# Design review: a minibinder against a PadR-family regulator

The target is a bacterial transcription regulator PadR N-terminal domain-containing protein.

Target sequence: MANYLGEFEIIVLAALVRLGDDAYGVSINDEIESRTGRTSSVGALYTTLSRLSAKGYVRSRLGEATPQRGGRAKKYFEITSEGLASLEQSARVLHGMLGGIAGWPQKAPG

Starting binder sequence: PRERVERPARRLEEDLAQFARFQRAAATGEPDPENDGVILSPEQLPDLGRFIVDNHYDAFARALQ

Folding the sequences together gives this model.
Amino acid sequence: MANYLGEFEIIVLAALVRLGDDAYGVSINDEIESRTGRTSSVGALYTTLSRLSAKGYVRSRLGEATPQRGGRAKKYFEITSEGLASLEQSARVLHGMLGGIAGWPQKAPG
Amino acid sequence: PRERVERPARRLEEDLAQFARFQRAAATGEPDPENDGVILSPEQLPDLGRFIVDNHYDAFARALQ
Repeated sequence: MANYLGEFEIIVLAALVRLGDDAYGVSINDEIESRTGRTSSVGALYTTLSRLSAKGYVRSRLGEATPQRGGRAKKYFEITSEGLASLEQSARVLHGMLGGIAGWPQKAPG
Repeated sequence: PRERVERPARRLEEDLAQFARFQRAAATGEPDPENDGVILSPEQLPDLGRFIVDNHYDAFARALQ
């Protein structure tokens, strides 16, 4: 069984890295949309976070409950060291496959 | 015209439609390609529901800041 990350798994883990300790459902969606221009469905995000958690690449924690949320704690998500290592490996693989393609535009993104 | 009123309702409607697809897949055992073939466990189904509710609630709360 390969430990390959799917494209959206890579995007989600990268969003967690960028957000640090402020990653929860809304902030993760906003980060992905702002960086990629893609809207993400709630189902895709939830199932991806669940799969990453099952792989040991993501953990969650409950934040402080507040009266505004009816005493409900906000659920935050954090990348693990294993998740970061997997992200870096996947990034290297993709970079290696995409680099140097003859005829492929290699201009700076943007 | 109708798009101005329908956009916020469509986002919630999309989330609820996805929840229904996960409910259906879990009840029938039939994988749904729209959900990458994922069958949620009995514990995960209500967790997804909570995730949806919290996302809409948190979006509103953040807009008030």

All structures and outcomes here come from computation, and none has been measured.

## Step 1: F51M+I52L

The starting design is the first reference. In its second helix, Phe51 lies against the target's Gly25, Val42, Leu45, Tyr46, Leu49 and Phe77, while Ile52 touches Val42. Predicted affinity is essentially unchanged, so the reference stays.

Met51 retains the target's Val42, Leu45, Tyr46 and Phe77, and Leu52 only grazes Val42, which gains contacts with binder Asp15 and Leu48. A long, flexible hydrophobic side chain seems able to cover much of the same patch as the ring.

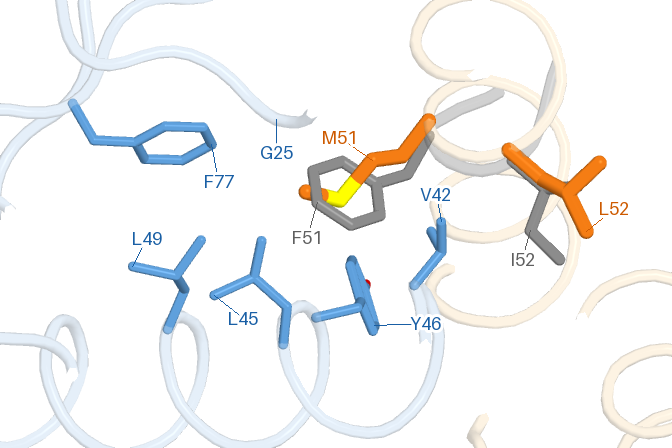
F51M+I52L, with old side chains in gray, new ones in orange and target residues, including Val42, Tyr46 and Phe77, in blue. The close-ups each come from a single predicted structure, whose polar contacts are dashed; the text goes by what most predictions agree on, which may be fewer bonds.

## Step 2: L12R

Leu12, in the binder's first helix, has no lasting contact with the target. The predicted effect is positive, and L12R enters the reference. Arg12 makes no lasting contact either, so the contacts do not explain the gain.

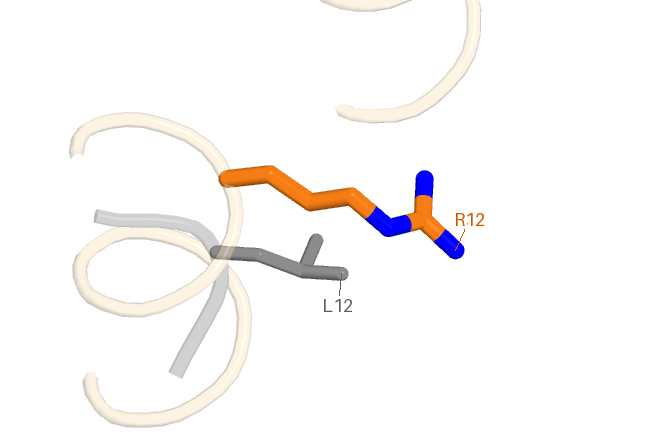
L12R, with no target residue near enough to show.

## Step 3: D58T+R62V

Late in the binder's second helix, Asp58 rests on target Tyr24 and forms a salt bridge with Arg69. Binder Arg62 touches target Val26 and pairs with Asp30. Predicted affinity decreases sharply, and both replacements are dropped.

The variant cannot be placed reliably on the target. Removing both charges may leave this end of the helix unanchored, though neither replacement can be blamed alone.

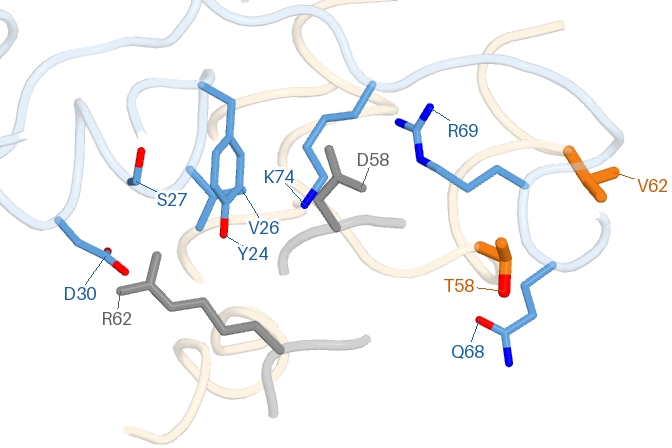
D58T+R62V overlaid on the reference pose, near target Tyr24, Val26, Asp30 and Arg69.

## Step 4: D58E

This replacement lengthens binder Asp58, the partner of target Tyr24 and Arg69, while keeping its charge. The predicted effect is negative, and aspartate stays.

Glu58 keeps both partners, reaches target Val26 and adds a salt bridge to Lys74, so lost contacts are not the explanation. One possibility is that ordering a longer side chain costs more than the added interactions return.

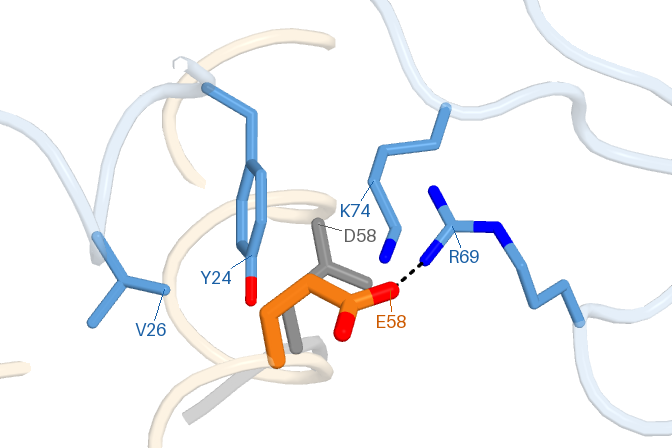
D58E beside target Tyr24, Val26, Arg69 and Lys74.

## Step 5: N55Y

Asn55, midway along the binder's second helix, sits against target Gly25 and Val26. With tyrosine there, predicted affinity increases, and N55Y is carried forward.

Tyr55 keeps those contacts, extends to target Val42 and Asn29, and hydrogen bonds to the latter. Its ring probably covers nonpolar surface that asparagine cannot reach while still offering a polar tip. That apparently outweighs a lost contact between binder Phe22 and target Gly43.

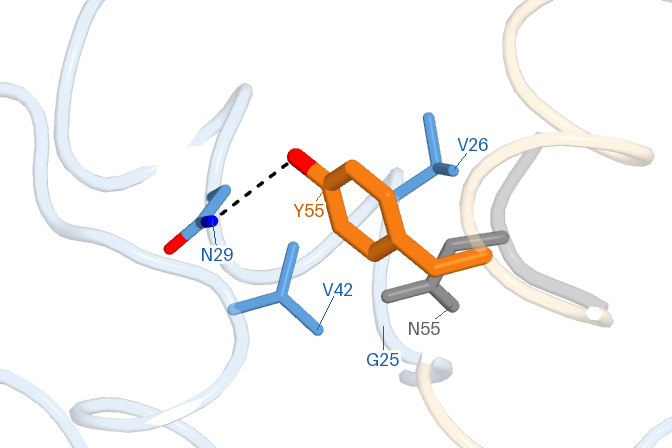
N55Y with target Gly25, Val26, Asn29 and Val42.

## Step 6: L48K+D54Y

In the binder's second helix, Leu48 leans on target Tyr46, and Asp54 forms salt bridges with target Arg69 and Arg72. The predicted effect is strongly negative, leaving the reference as it is.

No dependable binding mode emerges. The pair puts a charge at a hydrophobic contact and takes an acid away from the arginines, and either could be responsible.

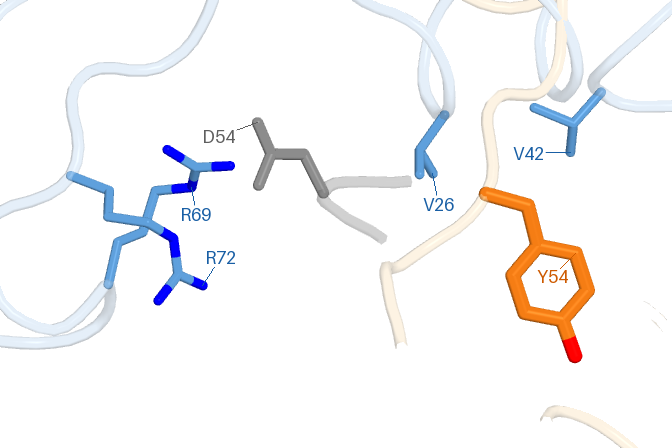
D54Y superimposed on the reference pose, with target Val26, Val42, Arg69 and Arg72.

## Step 7: L40N

Binder Leu40, in the loop before the second helix, only brushes target Tyr46 and Thr47. A large decrease in predicted affinity follows, and leucine is retained.

The variant's position on the target is uncertain. Such light contacts hardly explain the loss, so leucine may instead support the loop through hydrophobic packing that asparagine cannot supply.

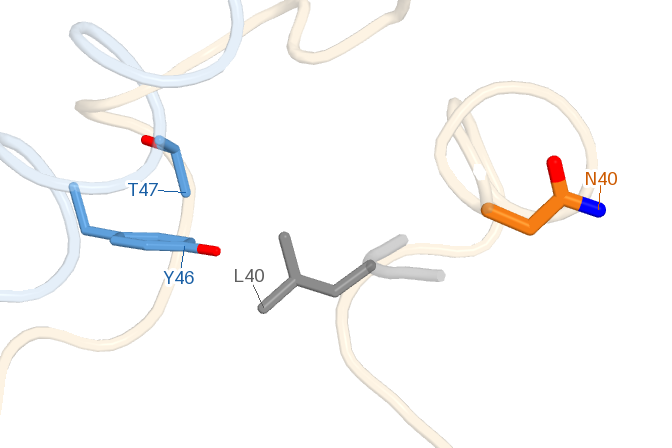
L40N overlaid on the reference pose beside target Tyr46 and Thr47.

## Step 8: Q18N+Y55G

Gln18, in the binder's first helix, hydrogen bonds to target Ser41 and the backbone of Gly43. Binder Tyr55 covers target Gly25, Val26 and Val42 and hydrogen bonds to Asn29. Predicted affinity decreases steeply, and the pair is discarded.

The complex is no longer modelled with confidence. Asparagine may be too short for the glutamine's hydrogen bonds, while glycine removes the ring and tends to weaken helices. Their shares cannot be separated.

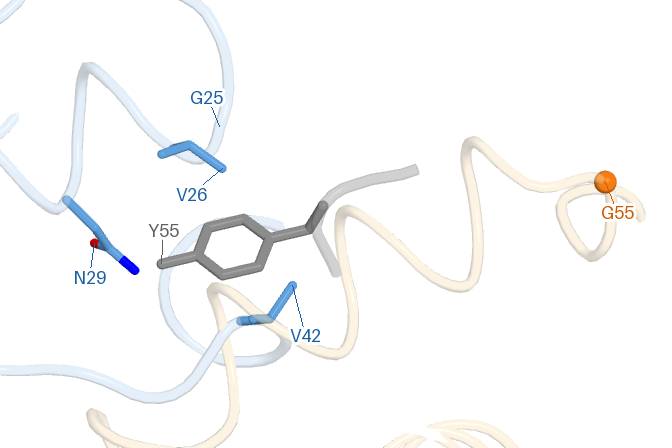
Y55G placed on the reference pose, with target Gly25, Val26, Asn29 and Val42.

## Step 9: D47E

Asp47, early in the binder's second helix, touches target Tyr46 and hydrogen bonds to it. The predicted effect is roughly neutral, and the reference keeps aspartate.

Glu47 makes the same interactions, suggesting that either acid suits this site. Binder Arg50 is no longer near the like charge of target Arg72, with no evident benefit.

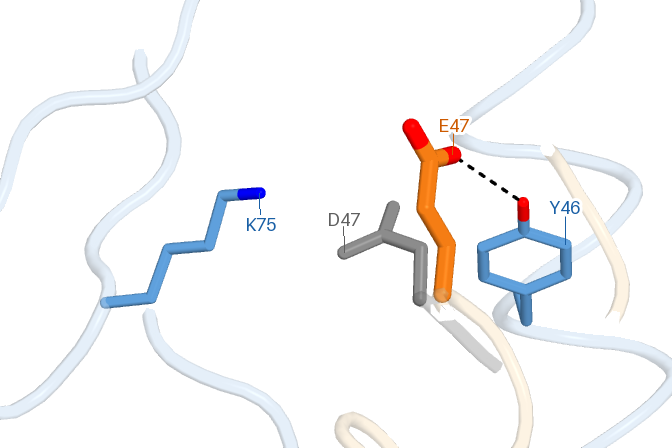
D47E next to target Tyr46 and Lys75.

## Step 10: L48F+D58M

Binder Leu48 contacts target Tyr46, and binder Asp58 engages target Tyr24 and Arg69. Together the replacements have a strongly negative predicted effect, and neither is kept.

Phe48 spreads over target Val42, Gly43 and Tyr46, while binder Ile52 loses Val42. Met58 lies along target Arg69 and Lys74 but cannot form a salt bridge. Crowding by the ring and the missing charge are both plausible causes.

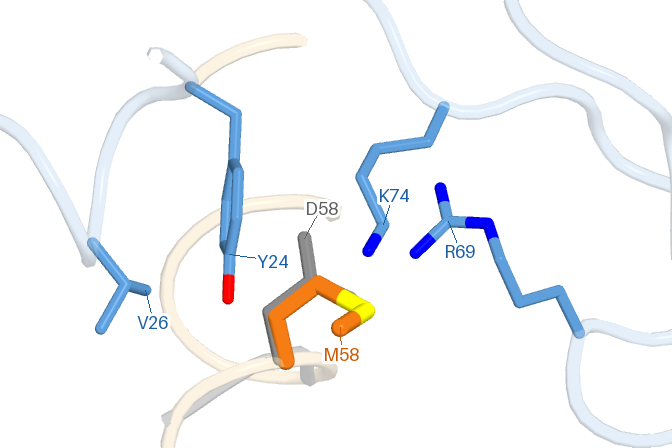
D58M among target Tyr24, Val26, Arg69 and Lys74.

## Step 11: L48Y

Here binder Leu48, against target Tyr46, is replaced alone. Predicted affinity decreases, so leucine remains.

Tyr48 touches target Gly43 as well as Tyr46, but binder Ile52 again loses Val42. Since both aromatic replacements show this loss, a ring at position 48 probably disturbs the neighbouring packing.

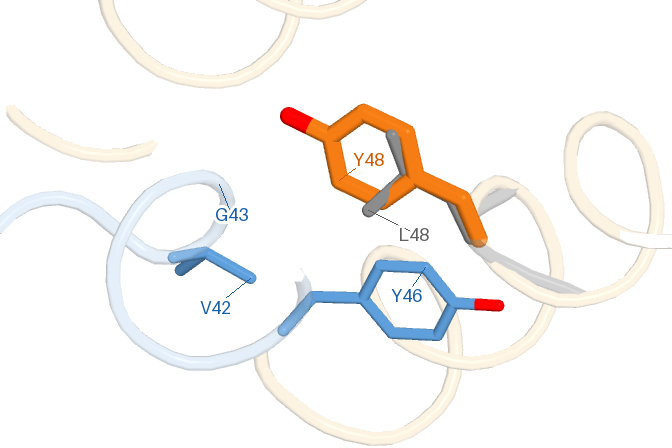
L48Y with target Val42, Gly43 and Tyr46.

## Step 12: L48I+F51V

Binder Leu48 and Phe51 share target Tyr46, with Phe51 also covering the patch around Val42, Leu45 and Phe77. Predicted affinity decreases greatly, and the reference is unchanged.

Ile48 touches target Gly43 and Tyr46, while Val51 reaches only Tyr46. Binder Gln44, Asp54 and Asp58 also lose interactions with target Tyr46, Arg69 and Tyr24, respectively. Valine is likely too small for the patch, although both new residues are beta-branched and could strain the helix.

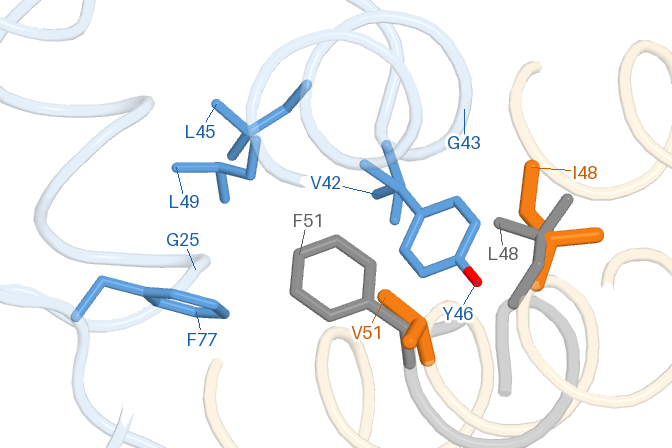
L48I+F51V facing target residues including Val42, Leu45, Tyr46 and Phe77.

## Step 13: L48A

The binder's Leu48 side chain, which rests on target Tyr46, becomes a methyl group. The predicted effect is large and negative, and alanine is not adopted.

No reliable complex is predicted. Alanine suits helices, so lost hydrophobic packing, against the target or within the binder, is the likelier cause. Position 48 appears to disfavor both smaller and bulkier side chains.

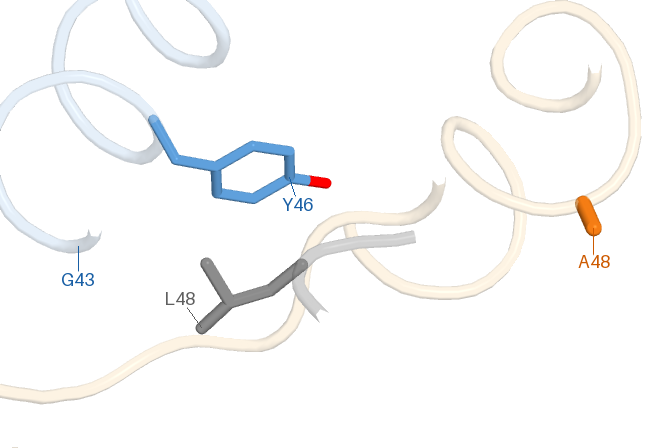
L48A overlaid on the reference pose near target Gly43 and Tyr46.

## Step 14: V38E

Val38, in the binder's loop, makes glancing contact with target Thr47 and Arg51. Predicted affinity decreases markedly, so valine stays.

Despite the nearby arginine, the glutamate variant finds no convincing placement. Like Leu40, this valine may help shape the loop through hydrophobic packing, a role that a charged residue would fill poorly.

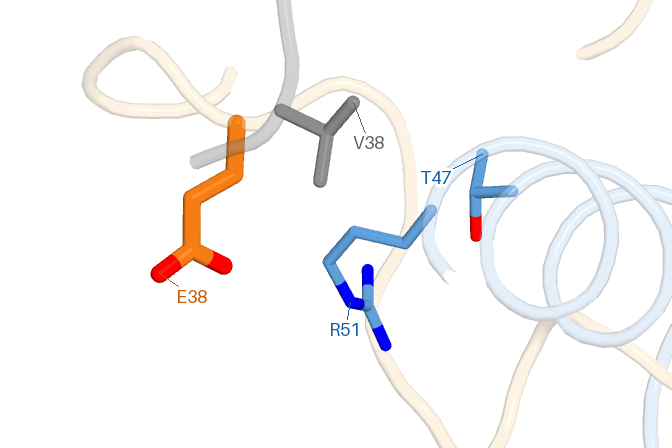
V38E superimposed on the reference pose beside target Thr47 and Arg51.

## Step 15: P8V+R62E

Pro8, in the binder's first helix, has no persistent target contact. Binder Arg62 touches target Val26 and forms a salt bridge with Asp30. The predicted effect is positive, and both replacements join the reference.

Val8 also lacks persistent contact. Glu62 lies against target Tyr24 and hydrogen bonds to it, despite the like charge of nearby Asp30. Binder Phe51 loses target Leu49 and binder Asp54 loses target Arg69, while binder Arg50 is no longer close to target Arg72. The gain could come from the Tyr24 interaction, from removing a helical proline, or from both.

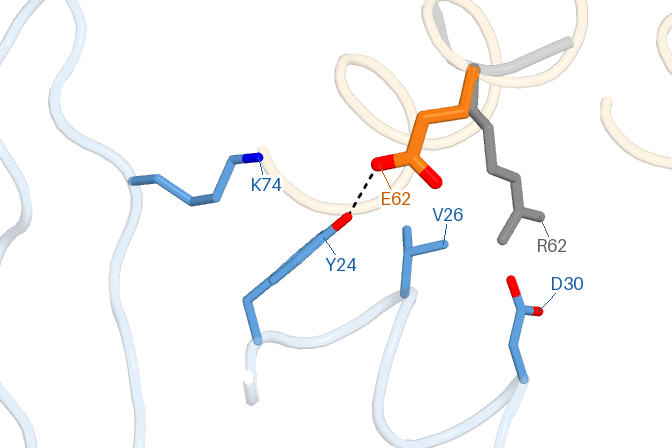
R62E with target Tyr24, Val26, Asp30 and Lys74.

## Step 16: E30I

Binder Glu30 sits in the loop without a regular target partner. Predicted affinity holds about level, and the replacement is left out.

Ile30 has no regular partner either, which may explain the tolerance. Elsewhere, binder Arg7 gains a salt bridge to target Glu33, and binder Glu62 loses its packing against target Tyr24.

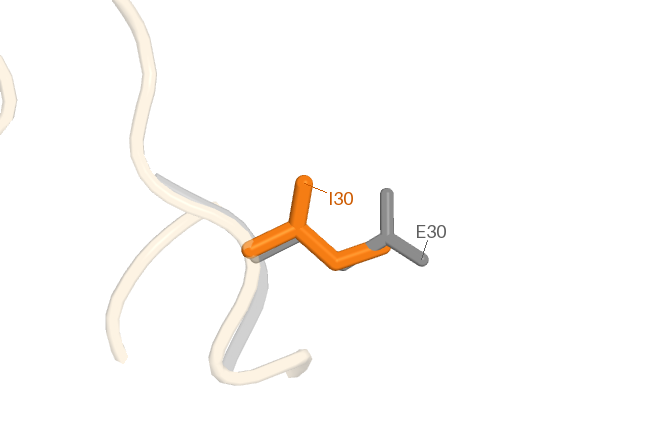
E30I, with no target residue close enough to appear.

## Step 17: F51H+D58E

In the reference, binder Phe51 covers target Val42, Leu45, Tyr46 and Phe77, and binder Asp58 pairs with target Arg69. This combination has a negative predicted effect and is set aside.

His51 retains only target Tyr46, and binder Leu48 picks up target Gly43. Glu58 repeats its contacts from step 4. A smaller, more polar ring probably suits the hydrophobic patch less well, but D58E was unfavorable alone, so histidine's share is uncertain.

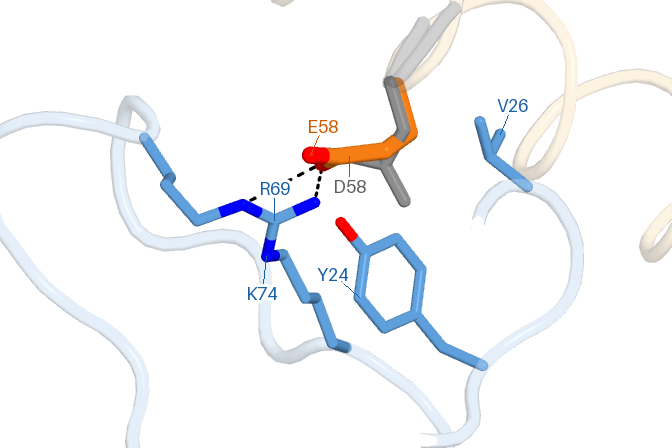
D58E near target Tyr24, Val26, Arg69 and Lys74.

## Step 18: D54Q

Binder Asp54 forms a salt bridge with target Arg72. There is no appreciable change in predicted affinity, and the reference stands.

Gln54 only skims target Arg69 and Arg72, which suggests that the salt bridge contributes little in this design.

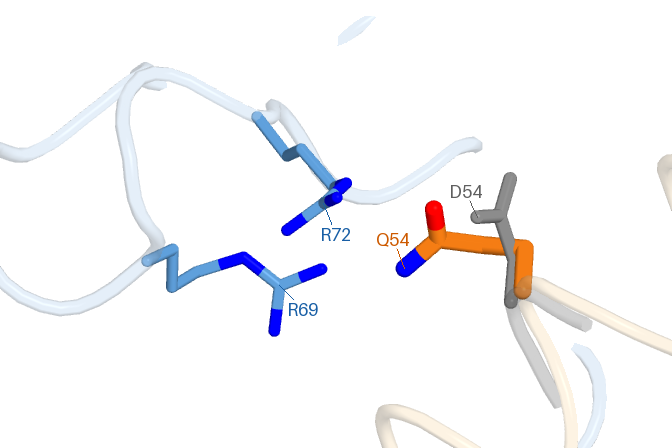
D54Q beside target Arg69 and Arg72.

## The final design

The best design is the reference from step 15, P8V+L12R+N55Y+R62E. Its predicted affinity is far above that of the start, and its interface is modelled with confidence.

Final binder sequence: PRERVERVARRREEDLAQFARFQRAAATGEPDPENDGVILSPEQLPDLGRFIVDYHYDAFAEALQ

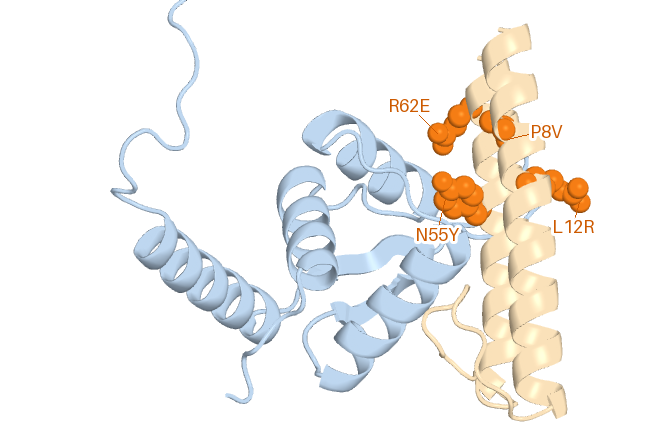
The final complex, with the target in pale blue, the binder in pale orange and side chains that differ from the start as orange spheres.

## What this target wants from a binder

The predictions favor a hydrophobic helix face against target Val42, Leu45, Tyr46 and Phe77. Binder position 51 suits a large nonpolar side chain: phenylalanine, or methionine as tested alongside I52L. Position 48 prefers leucine, and position 52 supplies an aliphatic neighbour. Tyrosine at 55 extends this face to target Asn29 and is the one interface gain traced to a single replacement.

Polar contacts surround this core. Binder Arg11, Asp15 and Gln18 hydrogen bond along target Ser40 to Gly43, though none was varied alone. Binder position 47 accepts either acid against target Tyr46, position 58 favors aspartate against Arg69, and position 54 tolerates glutamine. Glutamate at 62, facing target Tyr24, is supported only together with P8V, and binder Arg12 helps without lasting target contact.

The predictions argue against alanine or an aromatic ring at binder position 48, a longer side chain at 58, and polar replacements for the loop's Val38 and Leu40, however light their target contacts look. Paired replacements also caution against small or polar residues at 51.